A helical surface that sets exposed hydrophobic side chains among charged ones poses a double problem: a binder has to cover the greasy part without leaving the neighbouring charges buried and unpaired. Here that surface belongs to a disease resistance protein of the CC-NBS-LRR class from almond, Prunus dulcis, and the binder is a nanobody. Every gain, loss and tie described here is a computed estimate, as is every structure, and none is a measurement.

The target, possibly one domain of the full protein: MANLAKLEFAALDLSGDNYLSWVLDAKIHLRANGLGQTIVDENDASPEENAKAMIFLRRHIHEALKSEYVVVDEPLVLWKALGERYDHQRTVTLPRARYE

The starting nanobody: QVKLEESGGGSVQAGGSLRLSCAASGHTYGNTVMGWFRQVPGKEREGVARIMTSGGSTWYADSVRDRFTISQDNAKNTVYLQMNSLKLEDTAIYYCTLFEVDLPLGDILSDVWGQGTQVTVSS

In silico complex, binder last:
């Protein structure tokens, strides 16, 4: 299958408000099309699989994010960068422990 | 071993309605996401709708939003897809899916697929 271009779930918005639901839906759609390993550490994904996943991920993020990460050409690298930027659940869900 | 039993497909004129059902049996170890993908032969699978069975949170593809409704009957471990105002482009094989996930990390522990149910919309 040549592309995942016609999948229609909400793109990751610039604010990241939909990050957790976006992550779930992106993982489900990648796995549904045989590409789940492309975003897992130490994977053996082929160059073709990585290219397909990159096309899919870039289509499902806000245009400003696509522009900011334009030089990223590996899905795992993009995936981790978006997590570092937006995954506030690991840091924000412990607000009492942080005390500012 | 989780199994999915699908029903409810068929043929309908454009503008009509159909309801798909998917009953899950067997044991899951994590949070469960159930829903439907659809596939036109020769094309990739397209997500349609999903529901997180523990919390009831739903999601819909933009192409079906406001026309399709996913719901669940927890007592029967069954999800339903009510498809209203059907269009020619809704013609596809609809696969019920169940994903076992580890939230909030979002890891997919397993996935199960139904055999597929044909939905045909005619003018």
């Amino acid at each position: 299958m040549a592309n995942l271009a016609k999948l229609e779930f909400a793109a990751l918005d610039l604010s990241g408000d939909n990050y957790l639901s976006w992550v779930l839906d992106a993982k489900i759609h990648l796995r549904a099309n045989g590409l789940g390993q492309t975003i897992v550490d130490e994977n053996d994904a082929s160059p073709e699989e990585n290219a397909k996943a990159m096309i899919f991920l870039r289509r499902h993020i806000h245009e400003a994010l696509k522009s900011e990460y334009v030089v990223v050409d590996e899905p795992l690298v993009l995936w981790k960068a978006l997590g570092e930027r937006y995954d506030h659940q690991r840091t924000v869900t412990l607000p009492r422990a942080r005390y500012e | 071993q989780v199994k999915l039993e699908e029903s409810g497909g068929g043929s309908v004129q454009a503008g009509g309605s159909l309801r798909l059902s998917c009953a899950a049996s067997g044991h899951t170890y994590g949070n469960t996401v159930m829903g439907w993908f659809r596939q036109v032969p020769g094309k990739e699978r397209e997500g349609v709708a999903r529901i997180m069975t523990s919390g009831g949170s739903t999601w819909y593809a933009d192409s079906v939003r406001d026309r399709f409704t996913i719901s669940q009957d927890n007592a029967k471990n069954t999800v339903y897809l009510q498809m209203n105002s059907l269009k020619l482009e809704d013609t596809a094989i609809y696969y019920c899916t169940l994903f076992e996930v580890d939230l909030p990390l979002g890891d997919i522990l397993s996935d199960v697929w139904g055999q597929g149910t044909q939905v045909t919309v005619s003018s």

Numbering runs sequentially along each chain, with no antibody scheme. At the start, binder V33, F37, M52, F99 and V101 cover the patch around target L24 and I28. Binder R50, D107 and D111 form salt bridges with target D25, K27 and R31, respectively. Each design is made from the parent, the best sequence so far, and compared with it.

The first design, F99G/V101S/G106P/D107N, comes out behind in the prediction. In the parent's CDR3, F99 covers target I28, V101 meets target L24, and both the G106 backbone and the D107 carboxylate hold target K27. The swaps remove hydrophobic surface and a charge together, and the model cannot place the variant reliably.

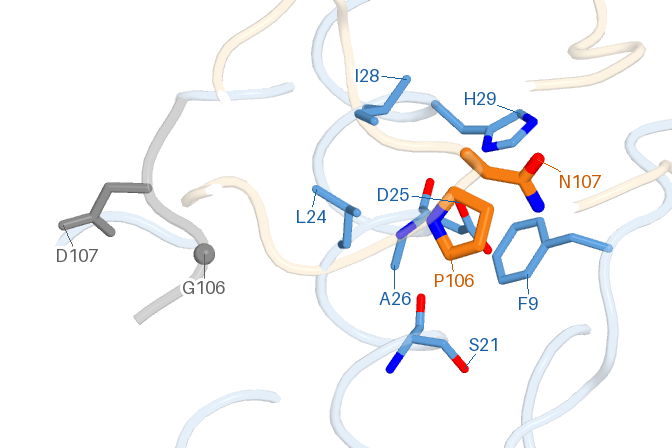
D107N and G106P laid onto the parent's pose, with old side chains gray, new ones orange, and target residues including L24, D25 and I28 blue. These views use one predicted model apiece and draw its polar contacts as dashes; only those that persist from model to model count as bonds in the text.

I108Y/S110D is far less likely to bind, by the model. Binder I108 lies against target K27, I28 and R31, while S110 only grazes that arginine. No dependable pose emerges, but tyrosine may be too bulky for the isoleucine's place.

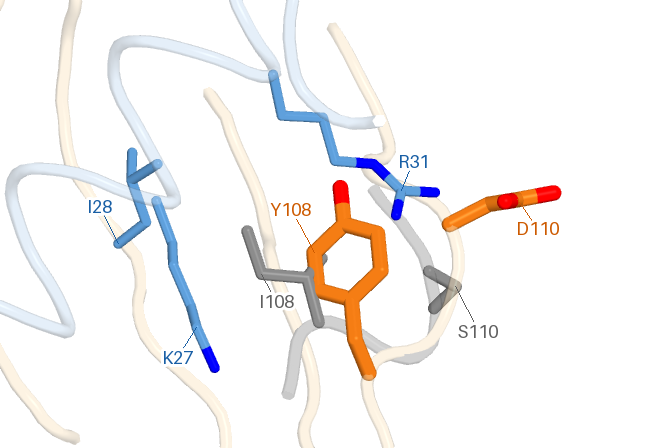
I108Y and S110D on the parent's pose, with target K27, I28 and R31.

For M52T/G106P/S110V/D111G, predicted affinity is much lower. The design shortens the CDR2 side chain resting on target L24, puts proline where the backbone bonds to target K27, and deletes the acid paired with target R31. Any of these could matter, and the binding geometry is uncertain.

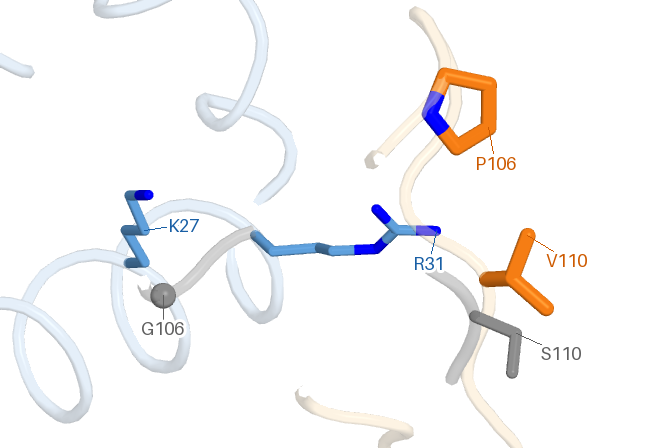
G106P and S110V on the parent's pose, with target K27 and R31.

I108V leaves the prediction about level, so the parent stays. Valine keeps the contacts with target K27 and R31 but no longer reaches target I28. The pose shifts and the backbone of framework G47 bonds to target E8, perhaps offsetting that loss.

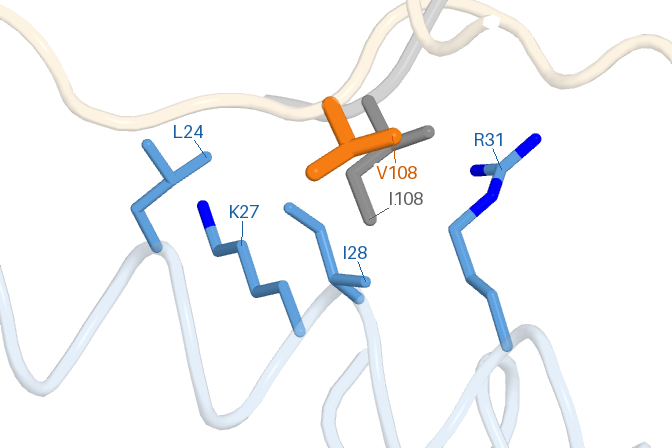
I108V with target L24, K27, I28 and R31.

V33L also makes no real difference in the model and is not kept. In CDR1, valine touches target L24 and I28, whereas leucine touches only the former, which suggests some latitude here.

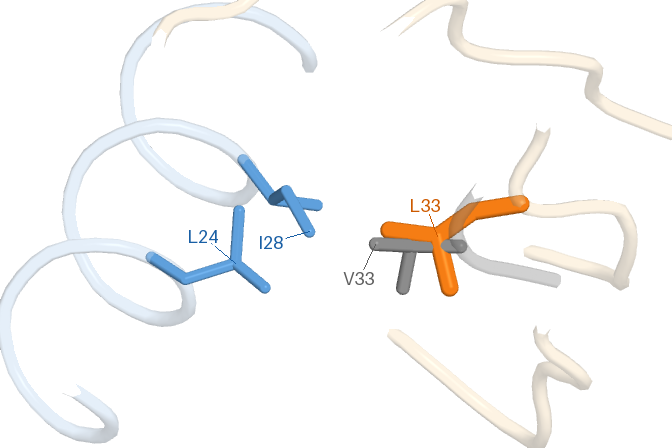
V33L with target L24 and I28.

L105G comes out far ahead in the prediction and becomes the parent. Either residue bonds to target K27 through its backbone, but with glycine the nanobody resettles. Framework R45 bonds to the backbone of target A32, and framework E46 and G47 engage target E8. Binder W59 leaves target H29, and I108 loses its backbone bond to target R31. The benefit may come from this new seating of the framework.

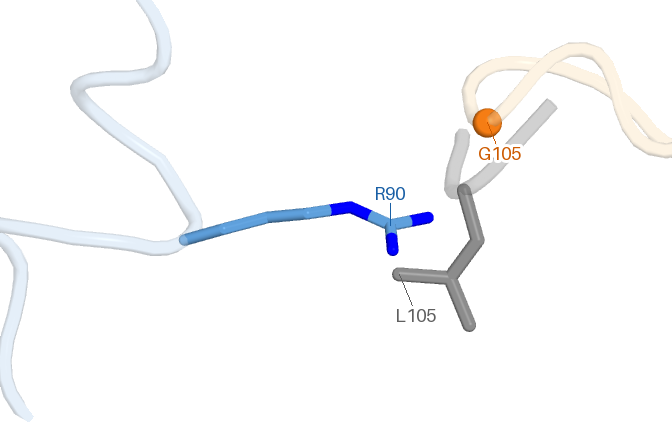
L105G with target R90.

The predicted effect of M52F is neutral, and the parent stands. Phenylalanine covers target L24 as methionine does, while the backbone bond to target K27 passes from binder G105 to G106, apparently an even trade.

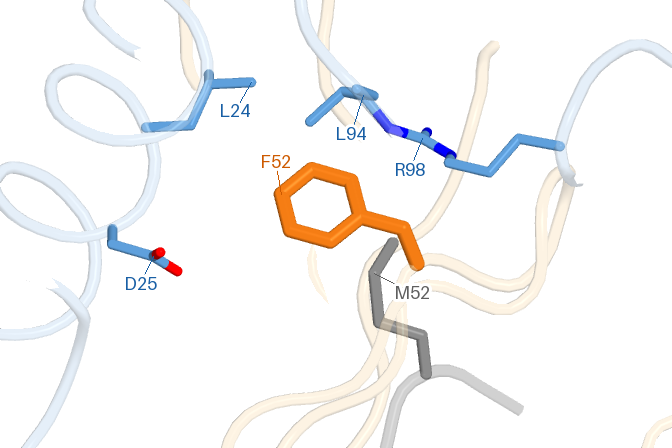
M52F with target L24, D25, L94 and R98.

D107Q/D111E is expected to hurt badly. Glutamine removes the charge facing target K27, and glutamate keeps the charge facing target R31 but carries it one carbon farther out. With no trustworthy pose, lost charge and altered reach are both plausible causes.

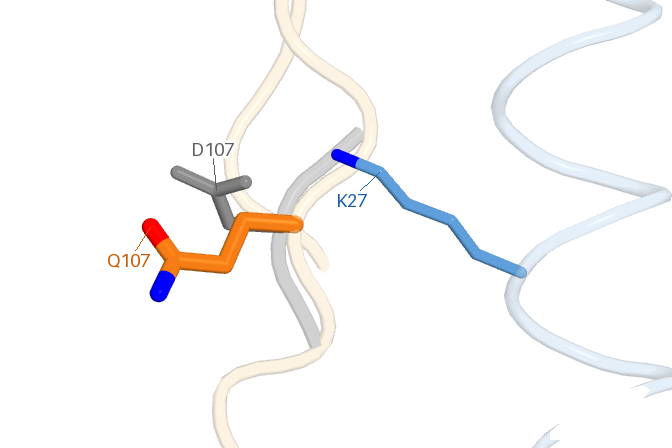
D107Q on the parent's pose, with target K27.

With L103P/G105L, predicted affinity is lower. Proline gives up the faint contact of binder L103 with target L24. The restored leucine only brushes target L20, V23 and L24, without glycine's backbone bond to target K27. This agrees with the earlier preference for glycine over leucine, though proline may contribute.

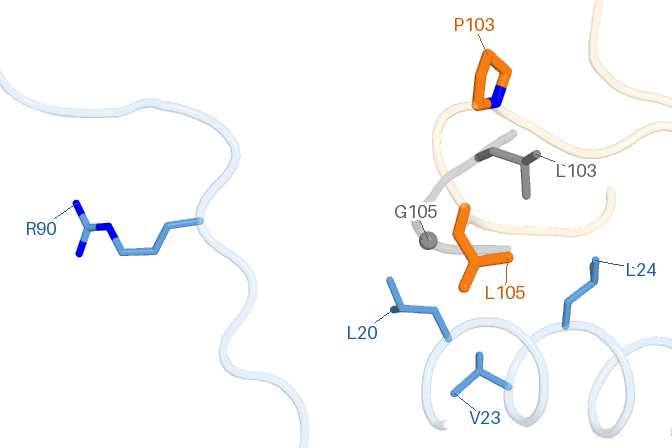
G105L and L103P with target L20, V23, L24 and R90.

G106A falls behind in the prediction. Locally it looks attractive: where glycine hardly meets the target, alanine rests against target V23 and L24 and makes a backbone bond to target K27. However, binder M52 comes off target L24 and binder W59 off target A10, so the gain in CDR3 seems to cost contact in CDR2.

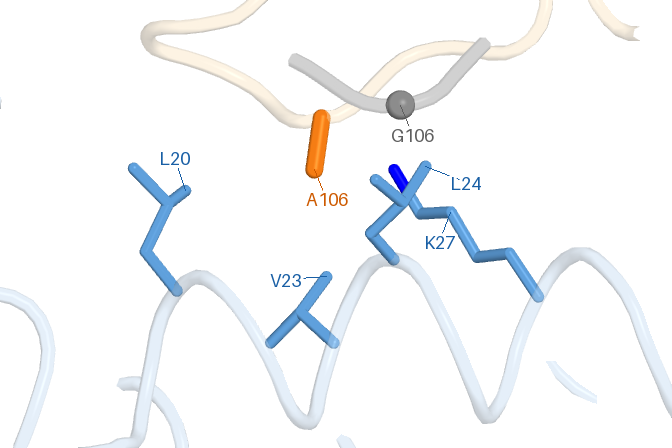
G106A with target L20, V23, L24 and K27.

R50Y/D111Y has a strongly negative predicted effect. Neutral rings replace the charged partners of target D25 and R31, and the model finds no convincing arrangement. Tyrosine can hydrogen-bond, but probably cannot stand in for these salt bridges.

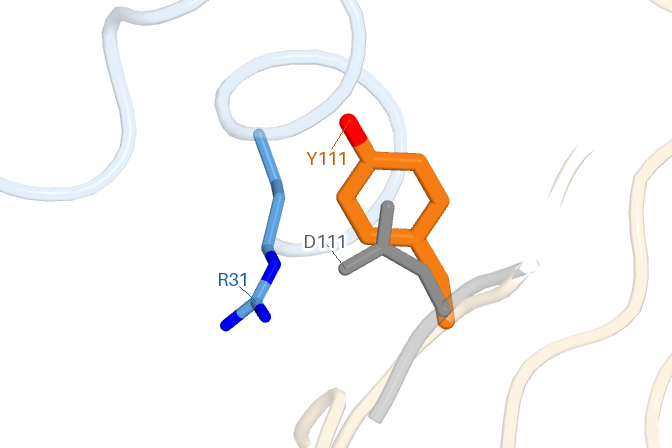
D111Y on the parent's pose, with target R31.

G106W is less likely to bind, by the model. Tryptophan bonds to the backbone of target L20 and covers target V23 and L24, and binder W59 regains target H29. Meanwhile binder V33 loses target I28, framework E44 loses its salt bridge to target K52, and G47 its bond to target E8. As with alanine, losses elsewhere may outweigh the local gain.

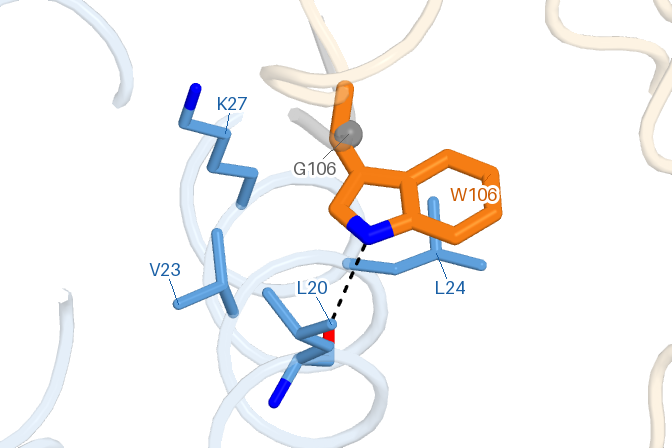
G106W with target L20, V23, L24 and K27.

R50G/D111K lands far behind in the prediction. Target D25 loses its arginine partner, and a positive charge replaces the acid beside target R31. Repulsion is a reasonable suspicion, although there is no reliable pose to show it.

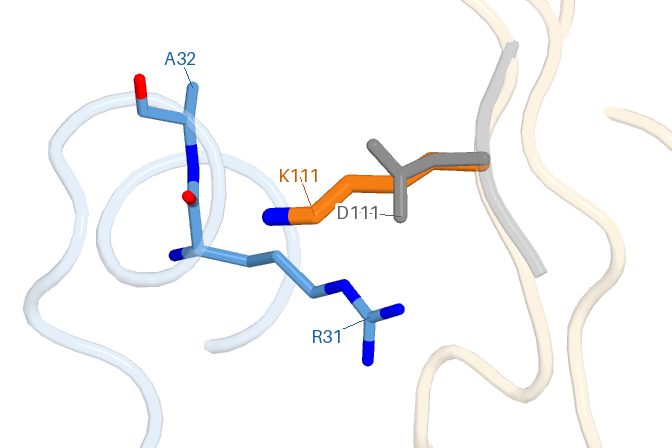
D111K on the parent's pose, with target R31 and A32.

V33I/F99G/V101I/G105S lowers predicted affinity sharply. In the parent, V33 and F99 cover target I28, V101 covers target L24, and G105 bonds to target K27. Losing the aromatic ring is an obvious suspect, but the swaps come together and the complex is unresolved in the model.

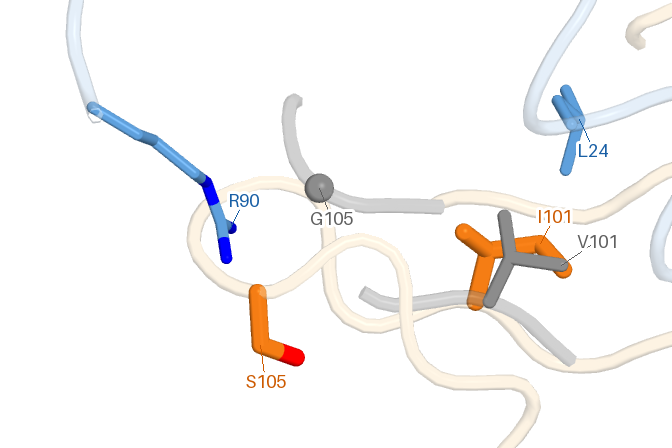
G105S and V101I on the parent's pose, with target L24 and R90.

R50D/L103R is expected to hurt greatly. An acid replaces the arginine paired with target D25, and a charge replaces the leucine that skims target L24. Both look chemically mismatched, though the modelled placement is too uncertain to confirm either.

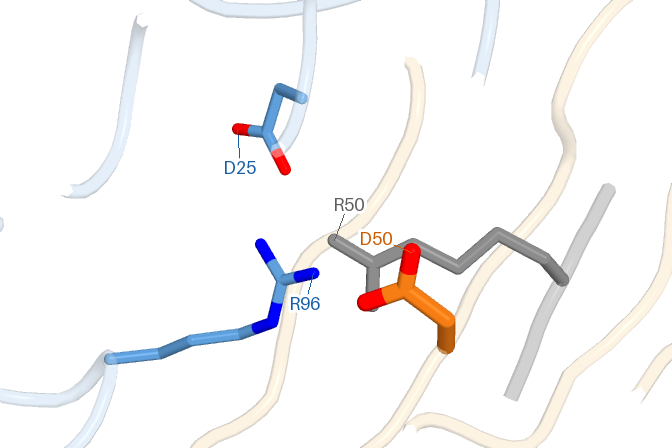
R50D with target D25 and R96.

M52F/F99W/V101I/G106A is more likely to bind, by the model, and becomes the parent. Binder F52 adds target S21 to its contact with target L24, W99 spans target I28 and R31, and I101 stays on target L24. Binder A106 meets target V23 and takes over from G105 the backbone bond to target K27, while I108 recovers its bond to target R31. Alone, M52F is neutral and G106A unfavorable, so the gain may reflect the larger residues at 99 and 101 or the way the set fits together.

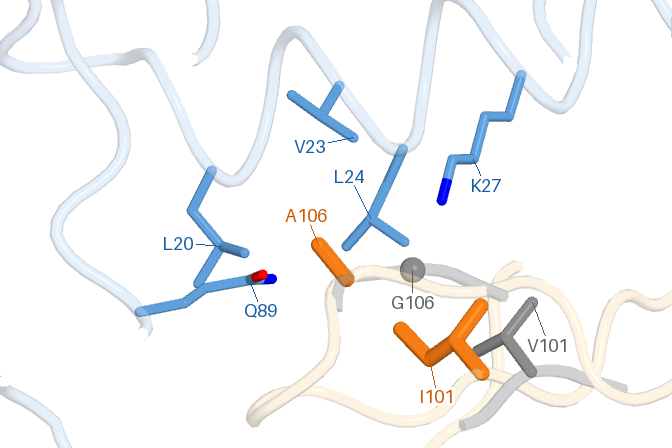
G106A and V101I with target L20, V23, L24 and K27.

For G105A, the predicted effect is strongly negative. Glycine now makes only glancing contact with target K27, yet adding a methyl leaves the model without a settled pose. The contacts do not explain this, and a change in loop shape is only a guess.

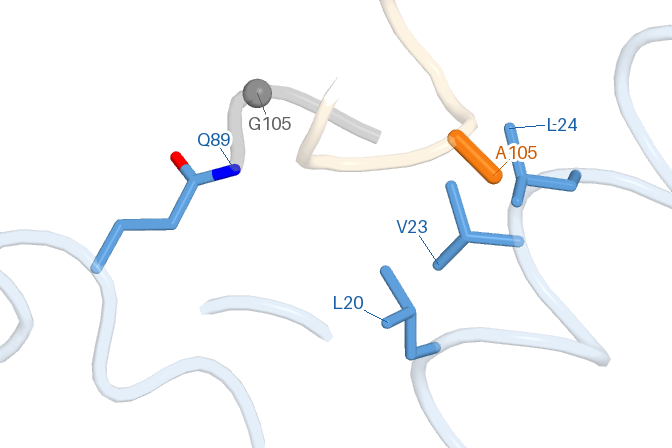
G105A on the parent's pose, with target L20, V23, L24 and Q89.

W59M/G105R gives higher predicted affinity and is carried forward. Methionine keeps tryptophan's contacts with target F9 and A10, and binder R105 makes a backbone hydrogen bond with target R90. Framework A61 gains target E8, while binder F52 lets go of target S21. Neither swap is isolated, but position 105 evidently need not be small in this setting.

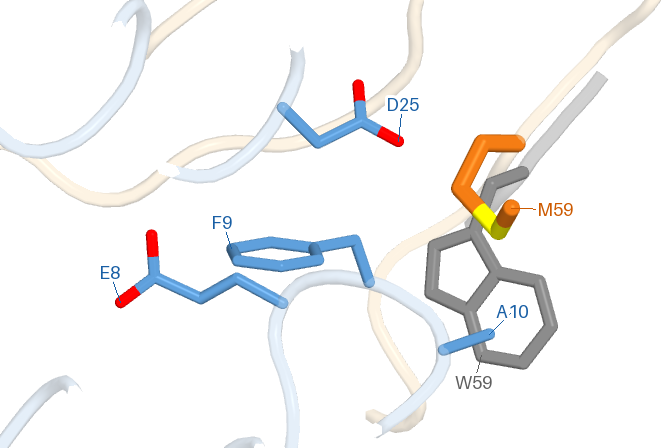
W59M with target E8, F9, A10 and D25.

That design is the best overall. It carries M52F/W59M/F99W/V101I/L105R/G106A relative to the start, comes out far ahead of it in the prediction, and has a confidently modelled interface.

Its sequence: QVKLEESGGGSVQAGGSLRLSCAASGHTYGNTVMGWFRQVPGKEREGVARIFTSGGSTMYADSVRDRFTISQDNAKNTVYLQMNSLKLEDTAIYYCTLWEIDLPRADILSDVWGQGTQVTVSS

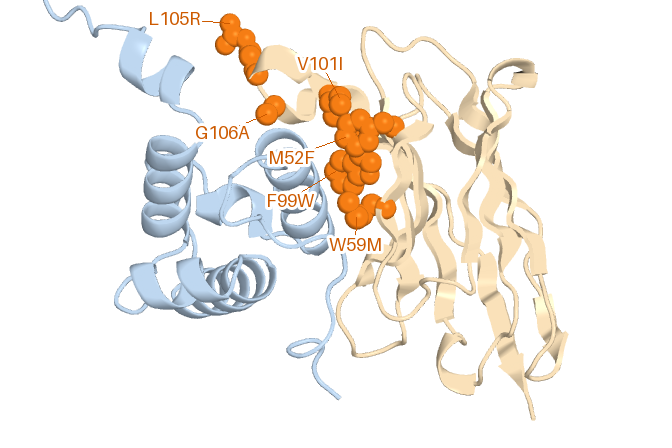
The final complex, with the target pale blue, the binder pale orange and the side chains that differ from the start as orange spheres.

The predictions favor a hydrophobic cover for target L24 and I28, bordered by matching charges. On the binder, that means aliphatic residues at 33, 101 and 108, an aromatic ring at 99, and methionine or phenylalanine at 52. Around them, binder R50, D107 and D111 pair with target D25, K27 and R31. Every design that alters these charged residues falls behind, though always with other swaps present. The favored pose also uses the framework, which meets target L7, E8, A32 and K52, and a hydrophobic residue at binder 59 against target F9 and A10.

Binder positions 105 and 106 depend on context. At 105 the model prefers glycine to leucine or alanine, and accepts arginine alongside M59. At 106, alanine comes out ahead only in company with F52, W99 and I101. The predictions argue against removing or reversing the paired charges, against combinations with glycine at 99, proline at 106 or tyrosine at 108, and against tryptophan at 106, which adds local contact while contacts elsewhere are lost.